Side-chain replacements in a minibinder for a bacterial DUF7689 protein

A phenylalanine on the first helix of the target, a bacterial DUF7689 domain-containing protein, stood out among the leucines and valine that lined one side of the binding site. The rest of the site ran across several strands, their connecting loops and a short helix.

Target sequence: MESLVEVFGGLDYEPCGNNGLESGFEKIALYERDGRFEHAALQTSTGRWRSKMGEGPVIEHPSPESLADGMYGNPTILMRRRRG

Starting sequence of the 94-residue minibinder: QTIVADKKQIKKFQKNYGSKPFYLHLQKDKNNNLVHVEVGKSPKPSKVPKGYKEKTIPFKNKKGFGGFESSEDLVKFLMSLSKSEREKVVKKIL

A model of the two together, with the target as the first chain:
């Protein structure tokens, strides 16, 4: 997980403490199961979230917790950056 | 297409796709520019134009995408990219 934080840090993301919509920012949630990265979800401009389901569809869901406690584990890291 | 998914549909999508191997296929042109990024279920890439370089990165294998080797390979690859290239790849897998 720490290495993924560095990867997104290189894209101007910084850790943040909540999944709420913040004006001028965009957010990601990094999912972890057994200490390993499993998935990332992207916050949309409305505050809802999008997830690429592997080779499957992009889905939209209300929060990072919508995909929690499943095959992707849990959203343990939130990061934000300024919208370009 | 983006699908607005309820809780039941989310479980279905995770079951159908969450444990299956999938692959990131990348192509660089003759000038070493990243020009193609695709996600697919096959370890073999789509047809690669003559003179282009191809790289395939597994997101899942027997250890899964969260497996040490898959996550480590992805991180090494992403860290090797320029900021703009990394942005393109991330946009395709998110």
């Amino acid at each position: 997980m720490e290495s993924l934080v560095e990867v997104f840090g290189g894209l101007d993301y910084e850790p943040c403490g909540n999944n709420g919509l913040e004006s001028g920012f965009e957010k990601i949630a990094l999912y972890e199961r057994d200490g390993r990265f499993e998935h990332a979800a992207l916050q949309t401009s409305t505050g809802r979230w999008r997830s690429k389901m592997g080779e499957g569809p992009v889905i939209e869901h209300p929060s990072p917790e919508s995909l929690a406690d499943g095959m992707y584990g849990n959203p343990t890291i939130l990061m934000r950056r300024r919208r370009g | 297409q983006t699908i607005v998914a309820d809780k039941k549909q989310i479980k279905k999508f995770q079951k159908n796709y969450g444990s299956k191997p999938f692959y990131l296929h990348l192509q660089k042109d003759k000038n070493n520019n990243l020009v193609h990024v695709e996600v697919g279920k096959s370890p073999k890439p789509s047809k690669v134009p003559k003179g282009y370089k191809e790289k395939t990165i597994p997101f899942k294998n027997k250890k899964g995408f969260g497996g040490f080797e898959s996550s480590e390979d992805l991180v090494k690859f992403l860290m090797s990219l320029s900021k703009s290239e990394r942005e393109k790849v991330v946009k395709k897998i998110l």

All structures and outcomes described here were predicted by computer, and none was tested experimentally.

That phenylalanine, target Phe8, lay against binder Val90 and Leu94, and the binder's second and third helices covered the neighbouring target residues Leu4, Val7 and Leu11. The binder's N-terminal segment made backbone hydrogen bonds with target Val58 and Glu60, while its first helix rested on target Met53, Pro57, Ile59 and Leu67. Each candidate carried replacements in the binder and was compared with the baseline, the best design up to that point.

The first candidate changed phenylalanine 65 to tyrosine, in a loop that touched target Phe37. Predicted binding was essentially unchanged. The tyrosine kept that contact and hydrogen-bonded to the backbone of target Phe37 and Glu38, perhaps only repaying the cost of taking its hydroxyl out of water. It was not retained.

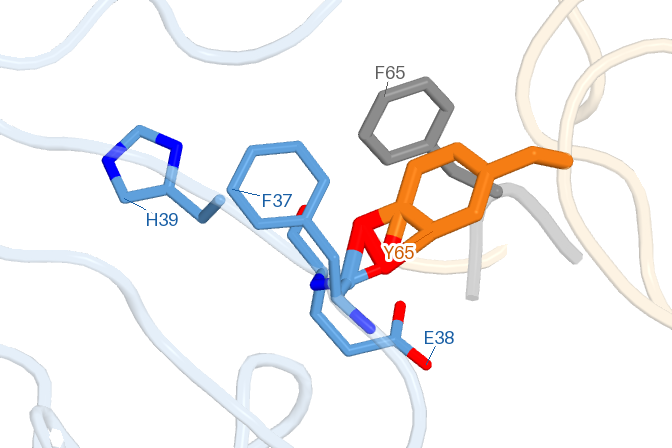
Phenylalanine 65 to tyrosine, with the old side chain in gray, the new one in orange, and target Phe37, Glu38 and His39 in blue. Dashes in these pictures mark polar contacts in a single prediction; the text goes by what most predictions agree on, which may be fewer bonds.

Valine 75 to isoleucine altered a second-helix residue lying against target Ser3, Leu4 and Val7. The candidate performed like the baseline in silico and was set aside. Isoleucine touched only Ser3 and Leu4, so its extra carbon apparently found nothing useful to fill.

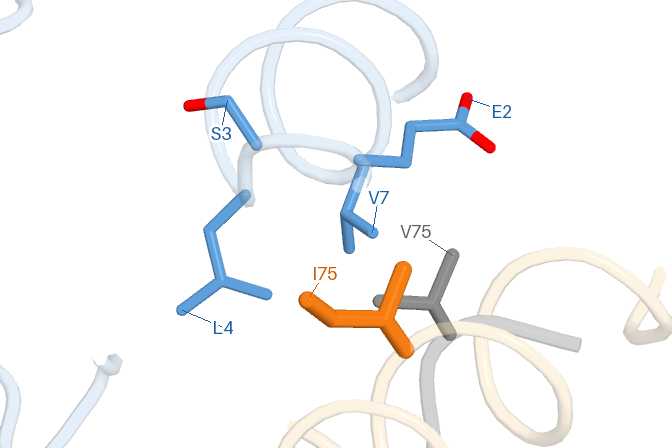
Valine 75 to isoleucine beside target Glu2, Ser3, Leu4 and Val7.

Glycine 18 to leucine added a side chain where a loop grazed target Met71 and Tyr72. No change in affinity was expected, and the baseline stood. The leucine settled against both residues, and binder Leu74 reached target Phe37, showing that more contact need not make a better design.

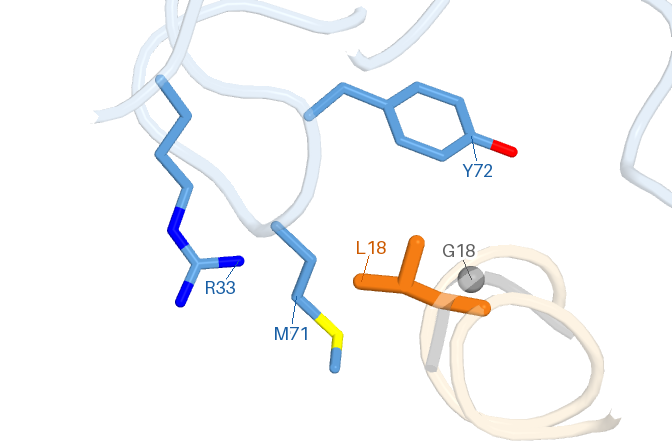
Glycine 18 to leucine near target Arg33, Met71 and Tyr72.

Glutamine 14 to lysine replaced a first-helix residue that touched target Met53 and Tyr72 and hydrogen-bonded to the backbone of Leu67. The modelled interface was about as good as before, and glutamine stayed. Lysine preserved those interactions and added a salt bridge to target Asp69, possibly offset by packing lost at binder Thr2, Ile10 and Phe22.

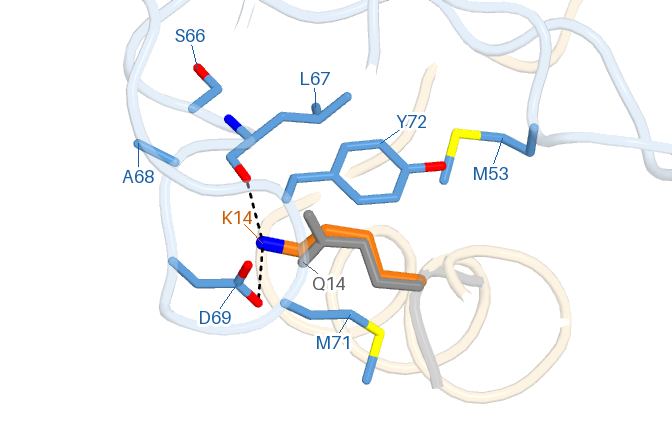
Glutamine 14 to lysine among target Met53, Leu67, Asp69 and Tyr72.

The next candidate combined tyrosine 17 to arginine with serine 70 to phenylalanine, both in loops. The tyrosine had covered target Met53, Glu55, Gly56 and Pro57, whereas the serine had no consistent partner. The pair outperformed the baseline in silico. Binder Arg17 only brushed target Glu55 and Met71, but Phe70 lay against target Leu4 and Phe37. Burial of the new ring was a plausible cause, although neither replacement was tested alone. Both were carried forward.

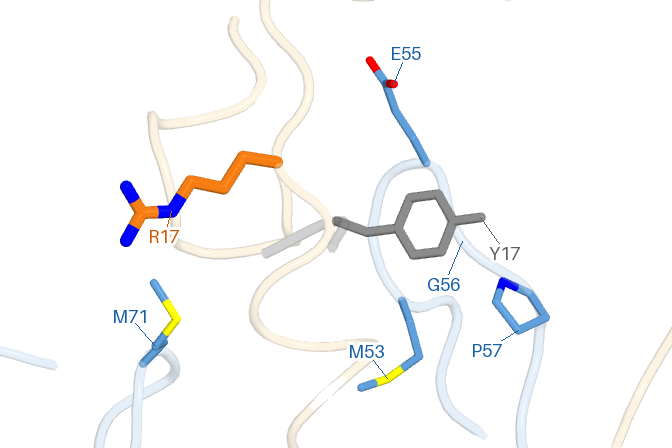
Tyrosine 17 to arginine with target Met53, Glu55, Gly56, Pro57 and Met71.

Serine 19 to phenylalanine was paired with lysine 62 to glutamate. The serine had skimmed target Glu55, and the lysine sat near the similarly charged target Arg36. Predicted binding stayed level, so neither was kept. The phenylalanine found no lasting contact, while the glutamate met target Gly54 and Glu55 and hydrogen-bonded to the latter's backbone. One charge repulsion may simply have been traded for another.

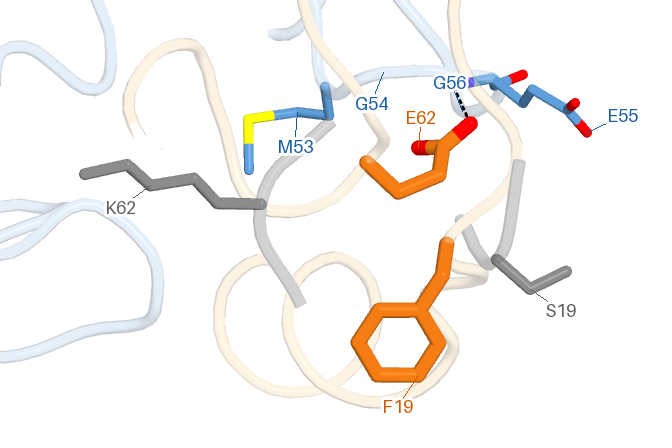
Lysine 62 to glutamate and serine 19 to phenylalanine near target Met53 through Gly56, with the old binder superimposed on the new pose.

In the third helix, lysine 83 to proline accompanied glutamate 87 to leucine. The original residues formed salt bridges with target Asp12 and Arg81, respectively. This combination was expected to reduce affinity and was dropped. Leucine rested on target Leu11, which proline scarcely reached. Both bridges disappeared, as did the hydrogen bond from binder Arg86 to target Val7. Lost charge pairing, proline's constraint on the backbone, or both could have been responsible.

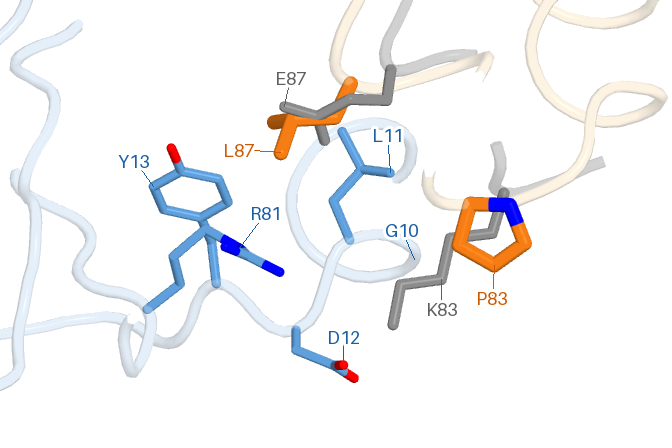
Glutamate 87 to leucine and lysine 83 to proline facing target Leu11, Asp12, Tyr13 and Arg81.

Threonine 2 to isoleucine changed a residue running along target Val58, Ile59 and Glu60. The modelled interface neither improved nor deteriorated, and threonine remained. Isoleucine also reached target Arg50, but binder Ile3 left target Ile59, perhaps an even exchange.

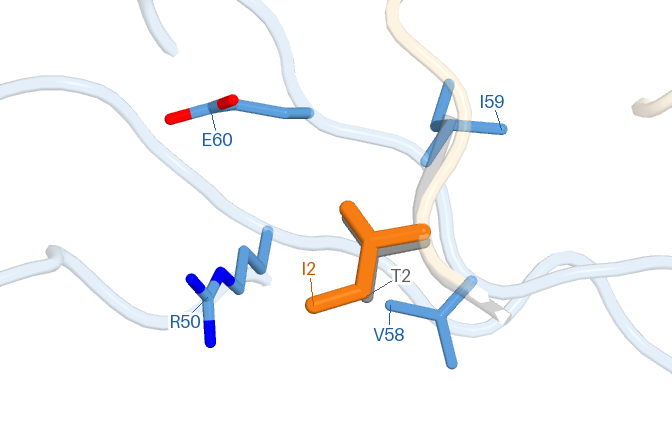
Threonine 2 to isoleucine alongside target Arg50, Val58, Ile59 and Glu60.

Glutamate 69 to aspartate shortened a loop residue that formed a salt bridge with target Arg36. The candidate matched the baseline in silico and was not adopted. Aspartate had no stable contact with the target, suggesting that this bridge contributed little.

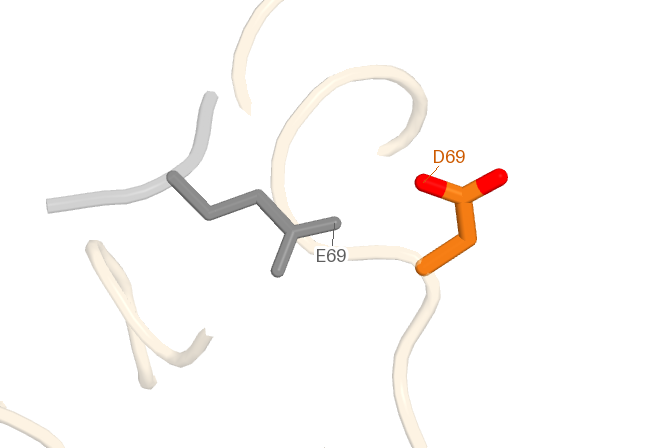
Glutamate 69 to aspartate, with the old binder overlaid on the new pose and no target residue near enough to show.

Isoleucine 10 to glutamine came with glutamate 87 to isoleucine. The former position had touched target Ser66 and Leu67, and the latter had paired with target Arg81. Predicted binding was weaker, and the baseline was kept. Glutamine hydrogen-bonded to target Ser66 and touched His61 and Leu67, while the new isoleucine lay on target Leu11, Tyr13 and Arg81 without a salt bridge. Both candidates lacking binder Glu87 had now fared worse, hinting that its charge mattered, though a polar residue against target Leu67 could also have been costly.

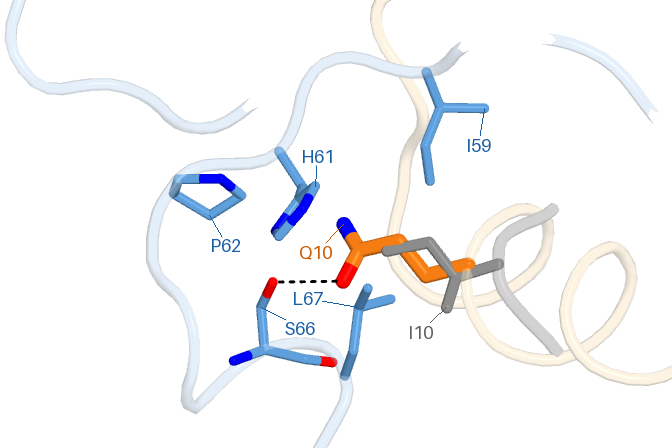
Isoleucine 10 to glutamine near target Ile59, His61, Ser66 and Leu67.

Arginine 86 to glutamate reversed the charge of a third-helix residue that lay across target Val7 and Leu11 and hydrogen-bonded to the Val7 backbone. The modelled interface deteriorated sharply, so arginine stayed. Glutamate held no contact with the target. It was probably too short to cover the same surface, and it could not donate a hydrogen bond to a backbone carbonyl.

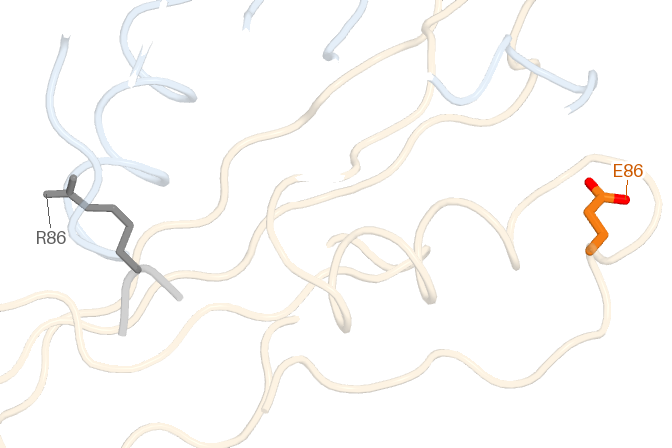
Arginine 86 to glutamate, with the old binder superimposed on the new pose and no target residue within drawing range.

Leucine 94 to isoleucine reshaped the binder's C-terminal residue, which touched target Phe8, Ala40 and Leu42 and hydrogen-bonded through its backbone to target Arg50. Predicted binding was stronger. Isoleucine kept only the Phe8 and Leu42 contacts, and packing shifted near the binder's N-terminus. The contacts did not explain the gain, although the different branching may have suited this hydrophobic patch. The replacement joined the baseline.

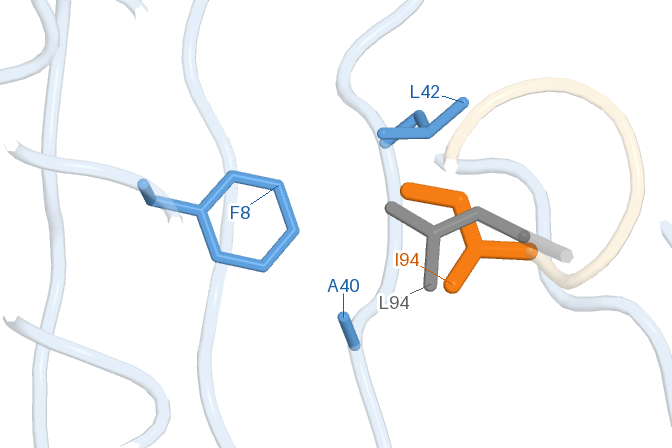
Leucine 94 to isoleucine with target Phe8, Ala40 and Leu42.

Leucine 78 to glutamate was combined with lysine 83 to isoleucine. The leucine, in the second helix, had rested on target Val7, and the lysine had paired with target Asp12. The candidate underperformed severely in silico and was discarded. The binder could not be placed reliably, so its contacts were unknown. Forcing a charge against a valine was a plausible cause, but could not be separated from removal of the salt bridge.

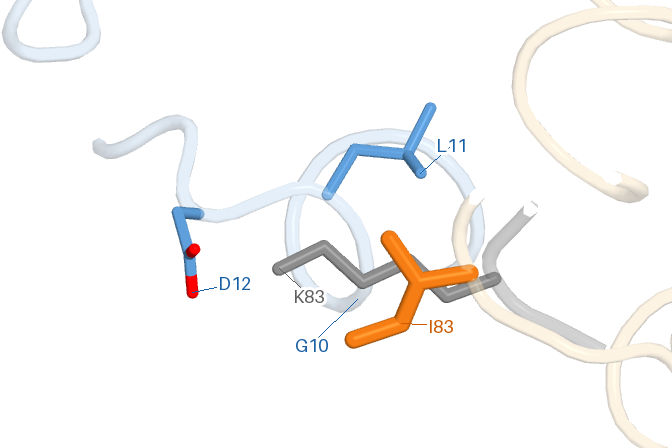
Lysine 83 to isoleucine with target Gly10, Leu11 and Asp12.

Methionine 79 to lysine altered a second-helix residue spanning target Glu2, Glu6 and Val7. The replacement was expected to reduce affinity and was not kept. Lysine still touched Val7 and formed a salt bridge with Glu6, but lost Glu2, and binder Lys62 lost its bridge to target Glu38. Methionine's nonpolar packing seemed to be worth more here than a complementary charge.

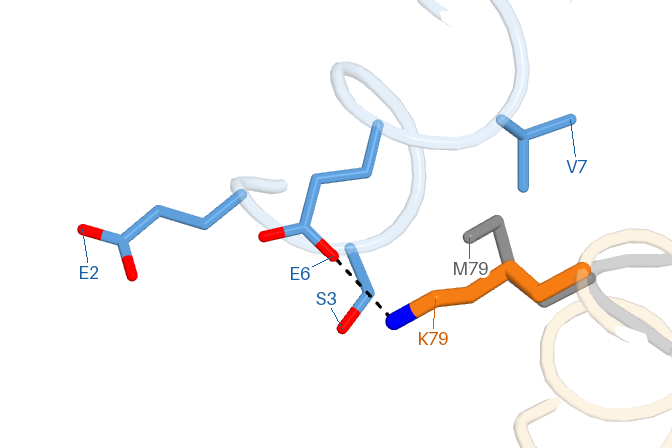
Methionine 79 to lysine against target Glu2, Ser3, Glu6 and Val7.

Glutamine 1 to leucine was tried with phenylalanine 70 to glutamate. The glutamine had only grazed target Val58, while the ring now lay on target Leu4 and His39. The modelled interface deteriorated, leaving the baseline in place. Leucine remained just as peripheral, glutamate turned to a salt bridge with target Arg36, and binder Lys62 again lost target Glu38. Loss of the aromatic packing was the likelier cause, though it was not isolated.

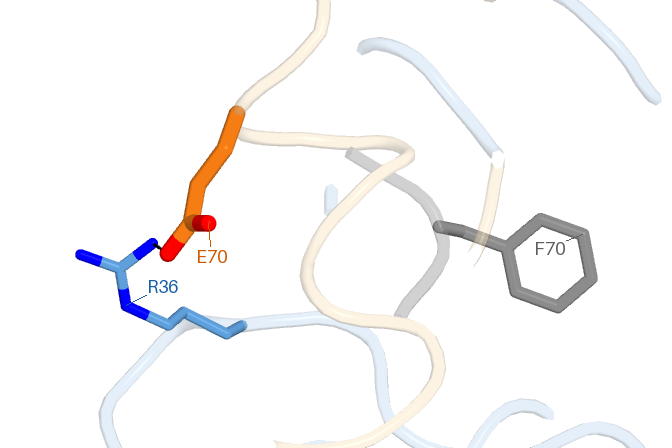
Phenylalanine 70 to glutamate near target Arg36, with the old binder overlaid on the new pose.

Glycine 18 to alanine added a methyl group at a position now in slight contact with target Glu55. Predicted binding was much the same, and glycine stayed. Alanine made no persistent contact. Together with the earlier leucine, this suggested a tolerant position with little to offer.

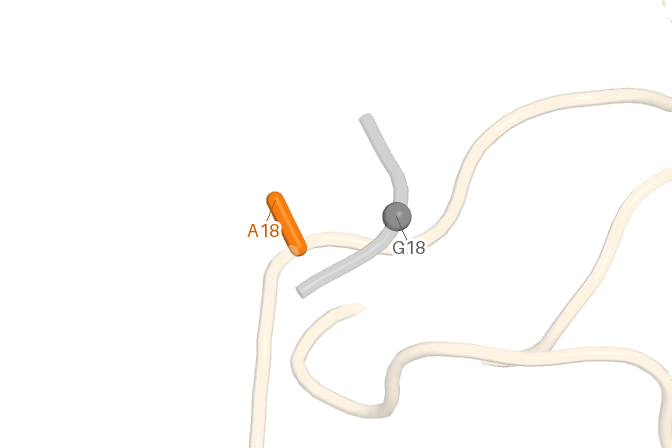
Glycine 18 to alanine, with the old binder superimposed on the new pose and no target residue close enough to appear.

Phenylalanine 68 to tyrosine added a hydroxyl to a loop residue that touched target Gly54. This candidate outperformed the baseline in silico by a wide margin and was kept. Tyrosine lay against target Lys52, Gly54 and Glu55, and hydrogen-bonded to Glu55 and the Gly54 backbone. Elsewhere, binder Ile3 and Ile10 gained contact with target Ile59, while binder Ala5 lost its backbone bond to target Glu60 and binder Lys41 its salt bridge to Glu55. The hydroxyl probably paid off because the ring already stood beside suitable polar partners.

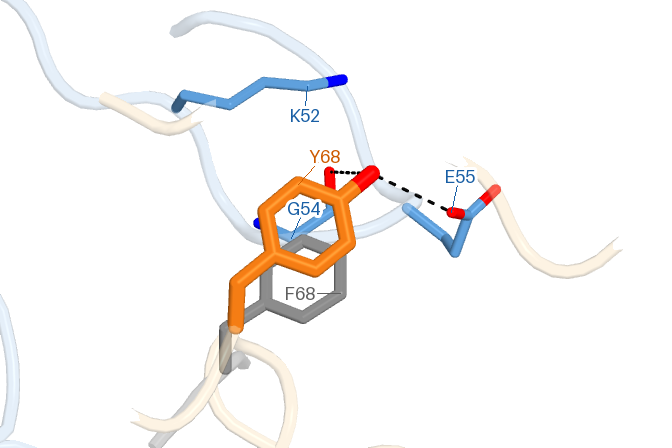
Phenylalanine 68 to tyrosine with target Lys52, Gly54 and Glu55.

The best design thus carried tyrosine 17 to arginine, phenylalanine 68 to tyrosine, serine 70 to phenylalanine and leucine 94 to isoleucine. It ranked far better than the starting design, and its interface was predicted with confidence.

Final sequence: QTIVADKKQIKKFQKNRGSKPFYLHLQKDKNNNLVHVEVGKSPKPSKVPKGYKEKTIPFKNKKGFGGYEFSEDLVKFLMSLSKSEREKVVKKII

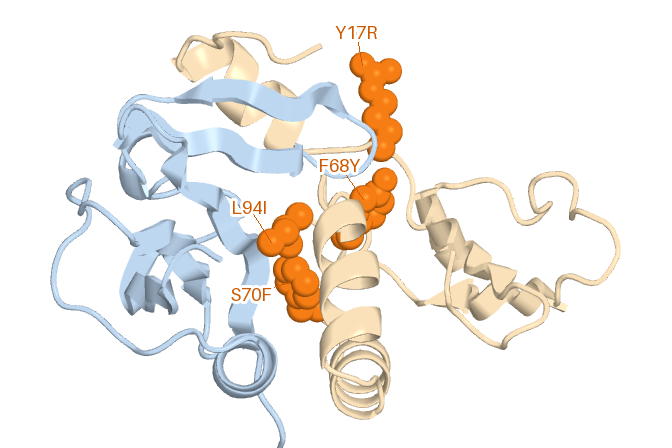
The whole final complex, with the target in pale blue, the binder in pale orange and the side chains that differ from the start as orange spheres.

The predictions favored a binder that covered the target's first helix with nonpolar side chains: Leu78 and Met79 on target Val7, Val90 and Ile94 on target Phe8, and probably an aromatic ring at position 70 beside target Leu4. Among polar residues, they most clearly favored binder Tyr68, bonded to the target's Gly54 and Glu55 loop, and binder Arg86, bonded to the target's Val7 backbone. Binder Ile3 and Phe13, never varied, held the target strand from Pro57 to Glu60. Paired replacements gave less certain support for keeping binder Ile10 and the salt bridges from binder Lys83 and Glu87 to target Asp12 and Arg81.

The predictions disfavored glutamate at binder position 86 and candidates that put a charge in place of the nonpolar residue at 70, 78 or 79, even when a new salt bridge formed. They were indifferent to the replacements tried at binder positions 2, 14, 18, 19, 62, 65, 69 and 75. The same added hydroxyl that did nothing at position 65 gave a large predicted gain at 68, so the value of a hydrogen bond on this target appeared to depend on where it was made.